Designing a nanobody against phosphatidylcholine transfer protein

The target was phosphatidylcholine transfer protein, which carries phosphatidylcholine between membranes. Its binding site combined helices, strands and loops rich in aromatic side chains, with a few charged and polar groups among them.

Target sequence: MELAAGGFSEEQFWEACAELQQPALAGADWQLLVETSGISIYRLLDKKTGLYEYKVFGVLEDCSPTLLADVYMDSDYRKQWDQYVKELYEQECNGETVVYWEVKYPFPMSNRDYVYLRQRRDLDMEGRKIHVILARSTSMPQLGERSGVIRVKQYKQSLAIESDGKKGSKVFMYYFDNPGGQIPSWLINWAAKNGVPNFLKDMARACQNYLKKT

Starting nanobody sequence: QVQLQESGGGLVQPGGSLRLSCAASGFTFSDYLMSWVRQAPGEGREWVSYIDDNGKTTYYADSVKGRFTIARDNVKNTLYLLMDSLKSDDTAVYYCARIKAIFTDGAALVFFDVWGQGTQVTVSS

In silico complex, binder last:
């Protein structure tokens, strides 16, 4: 097993930022799944796996960009408001943050765990303050697989956040997740349709409660 | 008050047919994906079939494909499993289950959050 390989390129951060202004939906067969309540979700078939990549565009009206980014990055606080976290902690390795994350599943399903690199950059693009968080699966020998927990080996996420021009945040999120086991794609699509808006609402609520913790 | 109640199980000869029903109450049935799951004696639970919220998309375990048909009636809040060409291997308690989805930071997951009490199907000559 290899140690965590390199971080993220400058291009990857720029690509995430660009999605906030001009969504990169042309040139591929991105399909709209949801467009409601200021949230849009698109999917693209990954022919190698038969699974889908997802892009989410939304607005969180009462959470400032800096607050949202800080809350998203605060792993200890995440454990307080995200009921599906069994374990979540970070380690520094060669100047990079490695995250261990175990997700609870109700009986009789097995829990999943994740080992991934995560990096935040706060960019100033001609007066626009943009927070970008990138994540991707990595291998780390000291965080080996455990009996009864399915290790997710293909996980990638991007998050870009900027002001909505008011009190809130304009958000772009990309994700790909291969959770193991055979789960039909239409079931995963339904999970995205129903789960993503709820997660964004939970994040917004967590932001409000975070301000009260000082 | 969320409840799933199965019925229609029984004793049947190999090659026979049964129709299982699952009455749903206490929630908006048409908003949910539904599933049948079975448990043979001394074994773990085995997924059988999924159906989407409008009834147009279905998915089956290989062991039952071509013999079982899942259906739903969103007016009557009822889930069905039509079982044809039954085999002794199909002997099990059959459960109706409601599918729950979660999304947390890029993990989009599905599992069963509400179960019925089950109905016994016995295939015996």
């Amino acid at each position: 097993m290899e140690l965590a390989a390199g971080g993220f390129s400058e291009e990857q951060f720029w690509e995430a930022c660009a999605e906030l202004q001009q969504p990169a939906l042309a040139g591929a067969d991105w399909q709209l799944l949801v467009e409601t309540s200021g949230i849009s979700i698109y999917r693209l078939l990954d022919k190698k796996t038969g699974l889908y990549e997802y892009k989410v565009f939304g607005v969180l009206e009462d959470c400032s960009p800096t607050l949202l980014a800080d809350v998203y990055m605060d792993s200890d606080y995440r454990k307080q408001w995200d009921q599906y976290v069994k374990e979540l902690y970070e380690q520094e390795c060669n100047g990079e943050t490695v995250v261990y994350w175990e997700v609870k599943y109700p009986f009789p399903m097995s829990n999943r765990d994740y080992v991934y690199l995560r990096q935040r950059r706060d960019l100033d693009m001609e007066g626009r303050k943009i927070h970008v968080i990138l994540a991707r699966s990595t291998s780390m020998p000291q965080l080996g697989e455990r009996s009864g927990v399915i290790r997710v080996k293909q996980y990638k996420q991007s998050l870009a956040i900027e002001s909505d021009g008011k009190k809130g945040s304009k958000v772009f999120m990309y994700y790909f997740d291969n959770p193991g086991g055979q789960i039909p794609s239409w079931l995963i699509n339904w999970a995205a349709k129903n789960g993503v808006p709820n997660f964004l609402k939970d994040m917004a609520r967590a932001c409000q409660n975070y301000l009260k913790k000082t | 008050q969320v409840q799933l109640q199965e019925s229609g199980g029984g004793l049947v000869q190999p090659g026979g047919s049964l129709r299982l029903s699952c009455a749903a109450s206490g929630f908006t049935f048409s908003d949910y994906l539904m599933s049948w799951v079975r448990q043979a004696p001394g074994e773990g639970r085995e997924w059988v079939s999924y159906i989407d919220d409008n009834g147009k998309t279905t998915y089956y375990a290989d062991s039952v494909k071509g013999r079982f048909t899942i259906a739903r009636d969103n007016v009557k809040n009822t889930l069905y499993l039509l079982m044809d060409s039954l085999k002794s291997d199909d002997t099990a308690v059959y459960y109706c289950a409601r599918i729950k989805a979660i999304f947390t930071d890029g993990a989009a997951l599905v599992f069963f959050d509400v179960w019925g009490q089950g109905t016994q199907v016995t295939v015996s000559s």

All structures and binding changes described here came from computer predictions, and none was measured. Residues were numbered sequentially along each chain, without an antibody scheme.

In the starting nanobody, CDR1 and CDR2 lay around target W186, while CDR3 reached target residues including R78, W101 and F199. Each design was built on the best sequence so far, called the reference, and compared with it.

The first design swapped D to I at position 52 in CDR2 and G to V at position 106 in CDR3. D52 had rested against target W186, and the G106 backbone had hydrogen-bonded to target Q157. All told, the variant was predicted to bind about as well, and the starting sequence remained the reference. I52 still met W186, while V106 touched target W101, Y114, Y116 and Y155. Binder T104 lost its side-chain hydrogen bonds, so gains and losses may have cancelled.

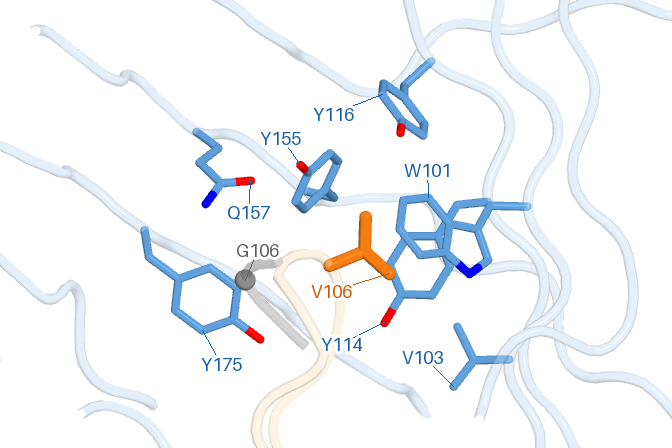
G to V at position 106, with the old residue gray, the new one orange, and target residues including W101, Y114 and Y155 blue. These views use one predicted model apiece and draw its polar contacts as dashes; the text goes by what most predictions agree on, which may be fewer bonds.

The next design swapped T to Y at position 104 in CDR3. The threonine had hydrogen-bonded to target R78 and D82 and touched W101. As a result of the swap, predicted affinity fell, and T104 stayed. The variant could not be placed reliably on the target, but a bulky ring plausibly suited this polar spot less than a small hydroxyl side chain did.

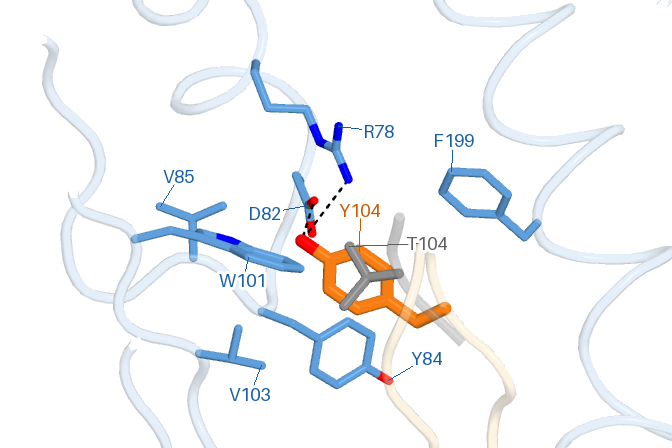
T to Y at position 104, with target R78, D82 and W101.

Its neighbor was then changed from D to L at position 105. The aspartate had formed a salt bridge with target R78 and hydrogen bonds with Y72 and Q157. The computed call was no real difference, and the swap was set aside. Leucine gave up those bonds but lay against target R78, L88 and W101 and kept a backbone hydrogen bond to Y155. New contacts elsewhere, including a hydrogen bond from binder K100 to target Y84, may have compensated.

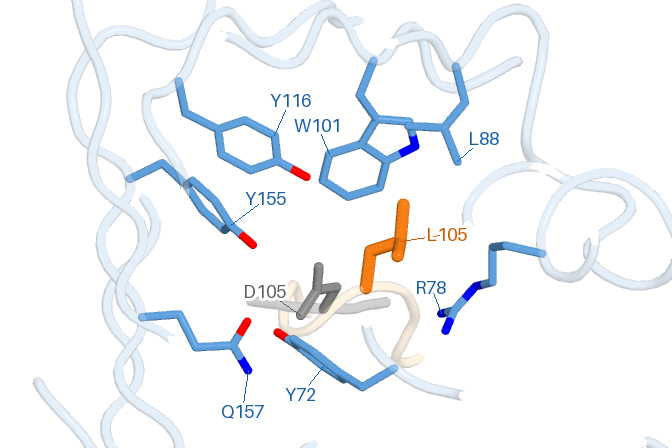
D to L at position 105, with target Y72, R78, L88 and Q157.

Another CDR3 design swapped F to W at position 103, where phenylalanine had sat among target M173, Y175, G195, V196 and F199. All told, the tryptophan variant was predicted to bind more strongly, and it became the reference. It kept those neighbors, reached target A192 and hydrogen-bonded to Y175. The larger indole probably filled this hydrophobic pocket more fully, while its NH offered a donor that phenylalanine lacked.

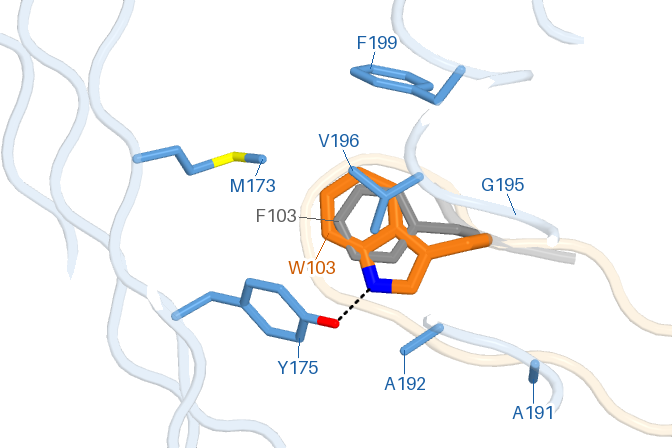
F to W at position 103, with target M173, Y175, A192 and F199.

With W103 in place, a design swapped L to I at position 109 in CDR3. Leucine had touched target Y84, V103 and Y105. Modelled affinity was essentially neither gained nor lost as a result, so the reference stood. Isoleucine met the same residues, suggesting that this patch accepted either branching pattern.

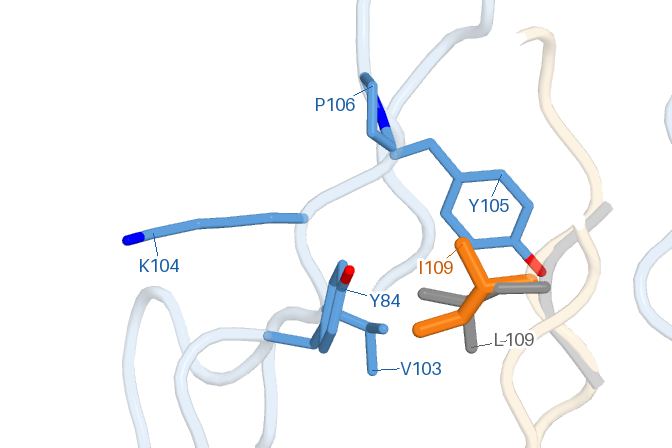
L to I at position 109, with target Y84, V103 and Y105.

A paired design swapped Y to M at position 50 in CDR2 and F to L at position 111 in CDR3. Y50 had covered target P184, W186 and L187, and F111 had met target Y84 and P106. The prediction showed little difference, and neither swap was kept. M50 lost P184 but held the others, and L111 retained its partners. Nonaromatic hydrophobic side chains apparently did much the same job as the rings.

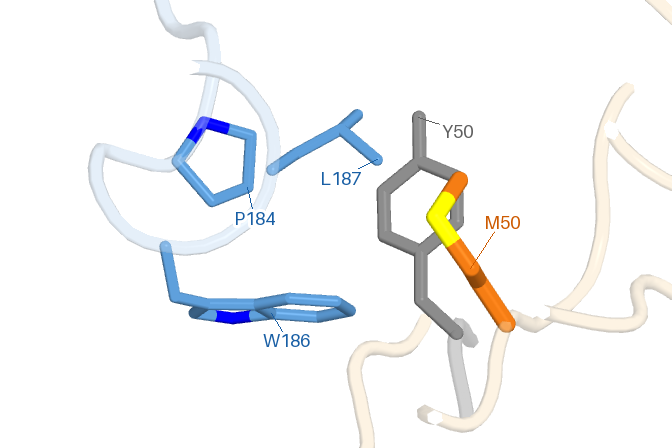
Y to M at position 50, with target P184, W186 and L187.

The swap of D to L at position 105 then returned, this time alongside W103. Here the aspartate had bonded to target Y72, R78 and Q157 and leaned on W101 and F199. All told, this variant was expected to bind more weakly, and D105 stayed. Leucine touched Y72, R78 and F199 but could make neither the salt bridge nor the side-chain hydrogen bonds. No compensating contacts appeared elsewhere, which may explain why the same swap fared differently in this background.

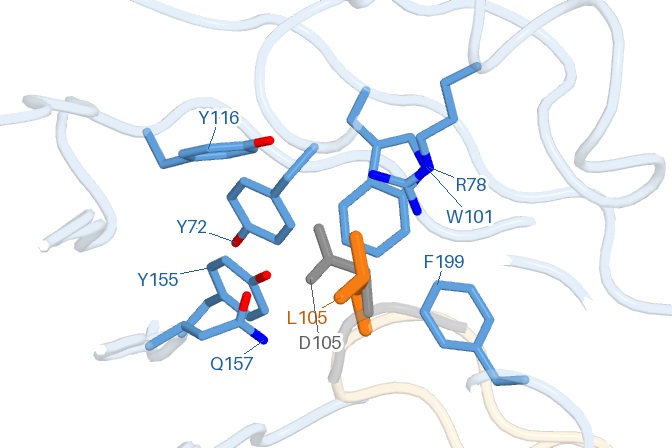
D to L at position 105, with target Y72, R78, Q157 and F199.

The following design swapped F to V at position 111, whose ring had lain against target Y84 and P106. The swap left predicted affinity about level and was not carried forward. Valine reached both residues, while nearby CDR3 contacts were both gained and lost. As with leucine, a smaller hydrophobic group seemed sufficient here.

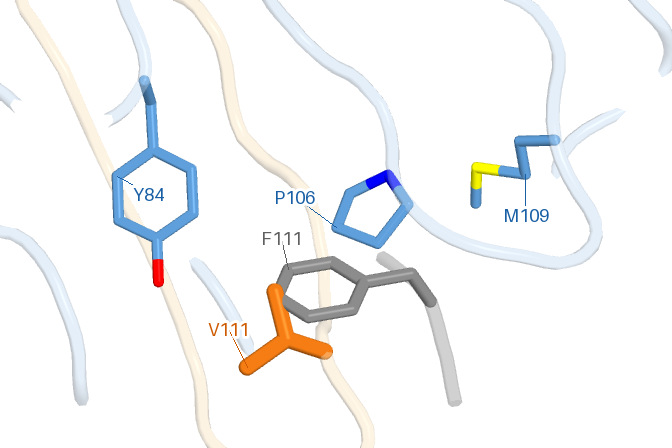
F to V at position 111, with target Y84, P106 and M109.

Next came two CDR3 swaps, I to M at position 99 and G to D at position 106. I99 had contacted target W190, while G106 had only grazed target Y155, Y175 and D177. The computed call was far worse, and the reference was unchanged. No dependable bound arrangement emerged. A carboxylate buried near target D177 could have been unfavorable in a way the earlier valine was not, but the methionine might also have contributed.

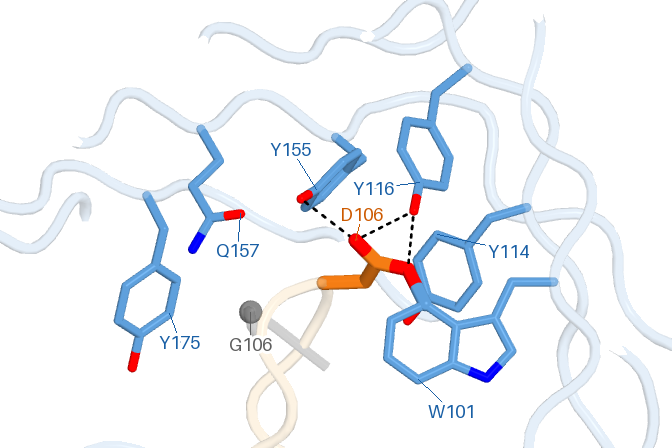
G to D at position 106, with target Y114, Y155, Q157 and Y175.

A single swap followed, V to I at position 110 in CDR3, where valine had rested on target L187. All told, the isoleucine variant was predicted to bind more strongly, and I110 joined W103 in the reference. It still touched L187, while binder Y59 lost contact with target W186. The extra carbon may have improved the hydrophobic fit, although the contacts did not explain the gain.

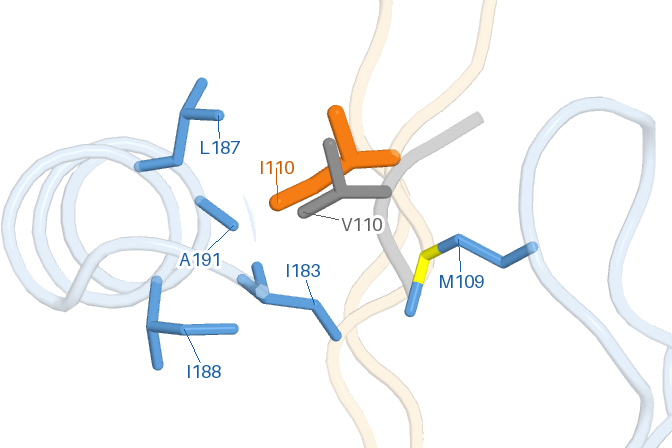
V to I at position 110, with target M109, L187 and A191.

On this reference, a design swapped A to V at position 108 in CDR3. Alanine had lightly brushed target Y105, M109, I188 and A191. As a result of the swap, modelled affinity declined, and alanine was retained. Valine pressed against I188 and A191, and its backbone hydrogen-bonded to Y105. The added contact may have reflected crowding in a space suited to a methyl group.

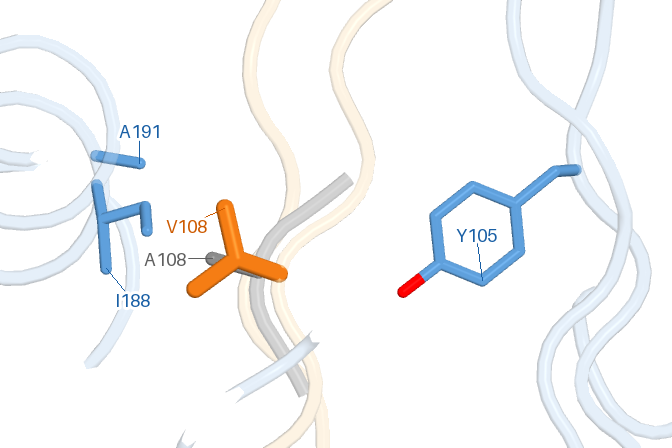
A to V at position 108, with target Y105, I188 and A191.

Another pair was I to V at position 51 in CDR2 and K to R at position 100 in CDR3. The old residues had made only glancing contact with target W186 and W190, respectively. The prediction came out far worse, and both swaps were dropped. V51 remained marginal, and R100 found no consistent partner. Binder framework residues V37 and R45 lost target F107, and binder I99 lost W190, though other contacts formed. An indirect shift in loop shape or docking was possible, but neither swap could be singled out.

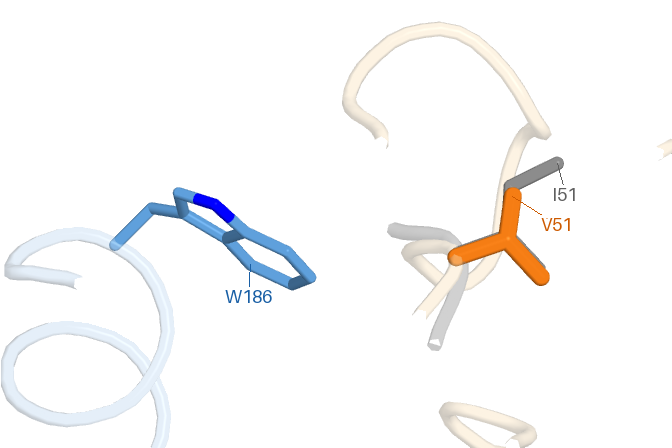
I to V at position 51, with target W186.

The next design swapped A to L at position 108, again replacing the methyl group that skimmed target Y105, M109, I188 and A191. All told, the leucine variant was predicted to bind far more weakly and was discarded. Like valine, it met I188 and A191 and made the backbone bond to Y105, but binder D105 also lost contact with target W101. The greater penalty for the larger side chain supported the idea of a tight space.

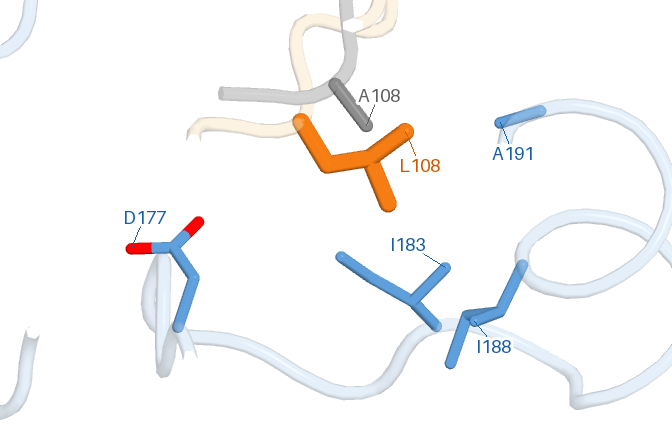
A to L at position 108, with target D177, I183, I188 and A191.

A further design swapped L to I at position 33 in CDR1 and T to V at position 104. L33 had lain against target W186 and W190, while T104 had hydrogen-bonded to target R78 and D82 and touched F199. As a result of these swaps, predicted affinity dropped sharply, and the reference stood. The complex was too uncertain for its contacts to be read. Valine resembles threonine but lacks the hydroxyl, so lost hydrogen bonds were a plausible cause, though the effect of I33 was not separated.

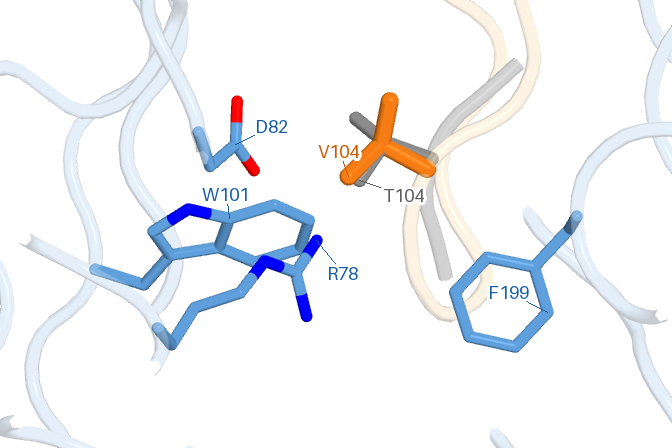
T to V at position 104, with target R78, D82 and F199.

Then D to F at position 52 was combined with A to T at position 108. D52 had touched target W186, and A108 had sat just within reach of target Y105, M109, I188 and A191. The computed call was much worse, and neither was adopted. F52 spanned target W186 and W190, while T108 met I188 and bonded through its backbone to Y105. Binder T57 lost W186, and binder D105 lost target W101. Crowding at position 108 would fit the valine and leucine results, but F52 could have shared responsibility.

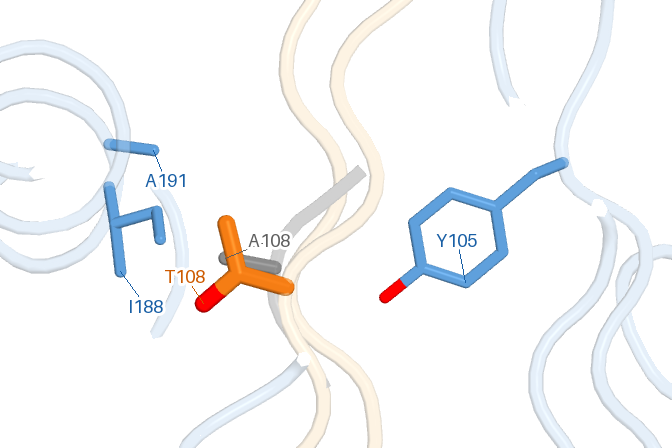
A to T at position 108, with target Y105, I188 and A191.

Another design swapped T to N at position 57 in CDR2 and L to I at position 109. T57 had rested on target W186, and L109 on target Y84, V103 and Y105. All told, the variant was predicted to bind far more strongly, and both swaps entered the reference. Each new residue kept its predecessor's partners. Elsewhere, binder Y59 settled against target Q182, binder A107 reached target V103, and the backbone of binder A108 bonded to target Y105, now without added bulk. The loops may have seated better. I109 alone had been neutral in an earlier background, but N57 was never tested alone, so the credit belonged to the pair.

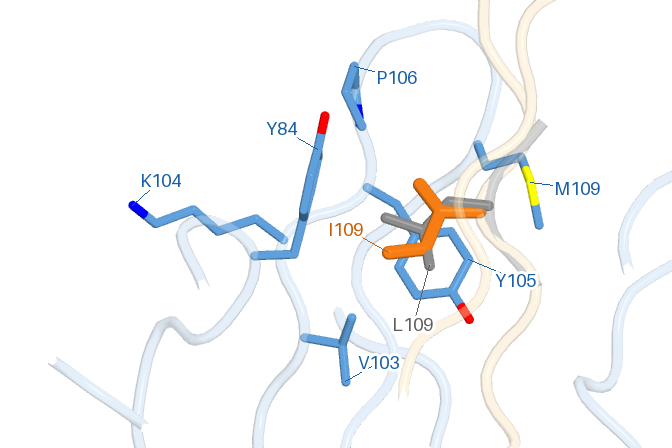
L to I at position 109, with target Y84, V103, Y105 and P106.

The swap of T to Y at position 104 was repeated on this reference, where threonine still bonded to target R78 and D82 and touched F199. As a result, modelled affinity fell steeply, and T104 was kept. Tyrosine lay against target W81, D82, Y84 and F199 and hydrogen-bonded to D202, but the bonds to R78 and D82 disappeared, and binder A107 lost target V103. Broader contact apparently could not replace a small, well-placed hydroxyl.

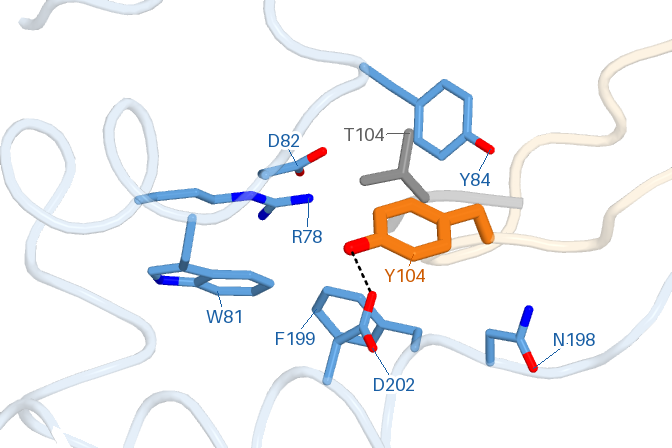
T to Y at position 104, with target R78, W81, D82 and D202.

The best design overall carried T to N at position 57, F to W at position 103, L to I at position 109 and V to I at position 110. It was predicted to bind far better than the start, with a confidently modelled interface.

Final nanobody sequence: QVQLQESGGGLVQPGGSLRLSCAASGFTFSDYLMSWVRQAPGEGREWVSYIDDNGKNTYYADSVKGRFTIARDNVKNTLYLLMDSLKSDDTAVYYCARIKAIWTDGAAIIFFDVWGQGTQVTVSS

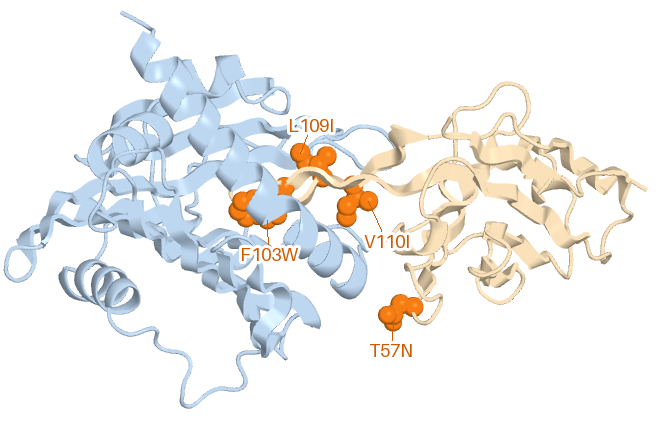
The whole final complex, with the target pale blue, the binder pale orange and side chains that differ from the start as orange spheres.

The predictions favored a binder whose CDR3 carried most of the interface. They preferred tryptophan at position 103, in the pocket lined by target M173, Y175 and F199. Beside it they favored threonine at 104 for target R78 and D82 and, once W103 was present, aspartate at 105 for target Y72, R78 and Q157. Position 108 did best as a small alanine, and 110 as isoleucine against target L187. Isoleucine at 109 was favored together with asparagine at 57, while position 111 tolerated smaller hydrophobic residues. Around this core, binder L33, Y50, D52 and N57 covered target W186, and framework residues lay against target F107 and P108.

The predictions argued against enlarging binder position 108 or placing tyrosine at 104. They also disfavored the pairs M99 with D106, V51 with R100, I33 with V104, and F52 with T108. Overall, they favored filling the hydrophobic pocket while preserving the polar bonds beside it, and they gave no assurance that extra contacts or conservative swaps would help.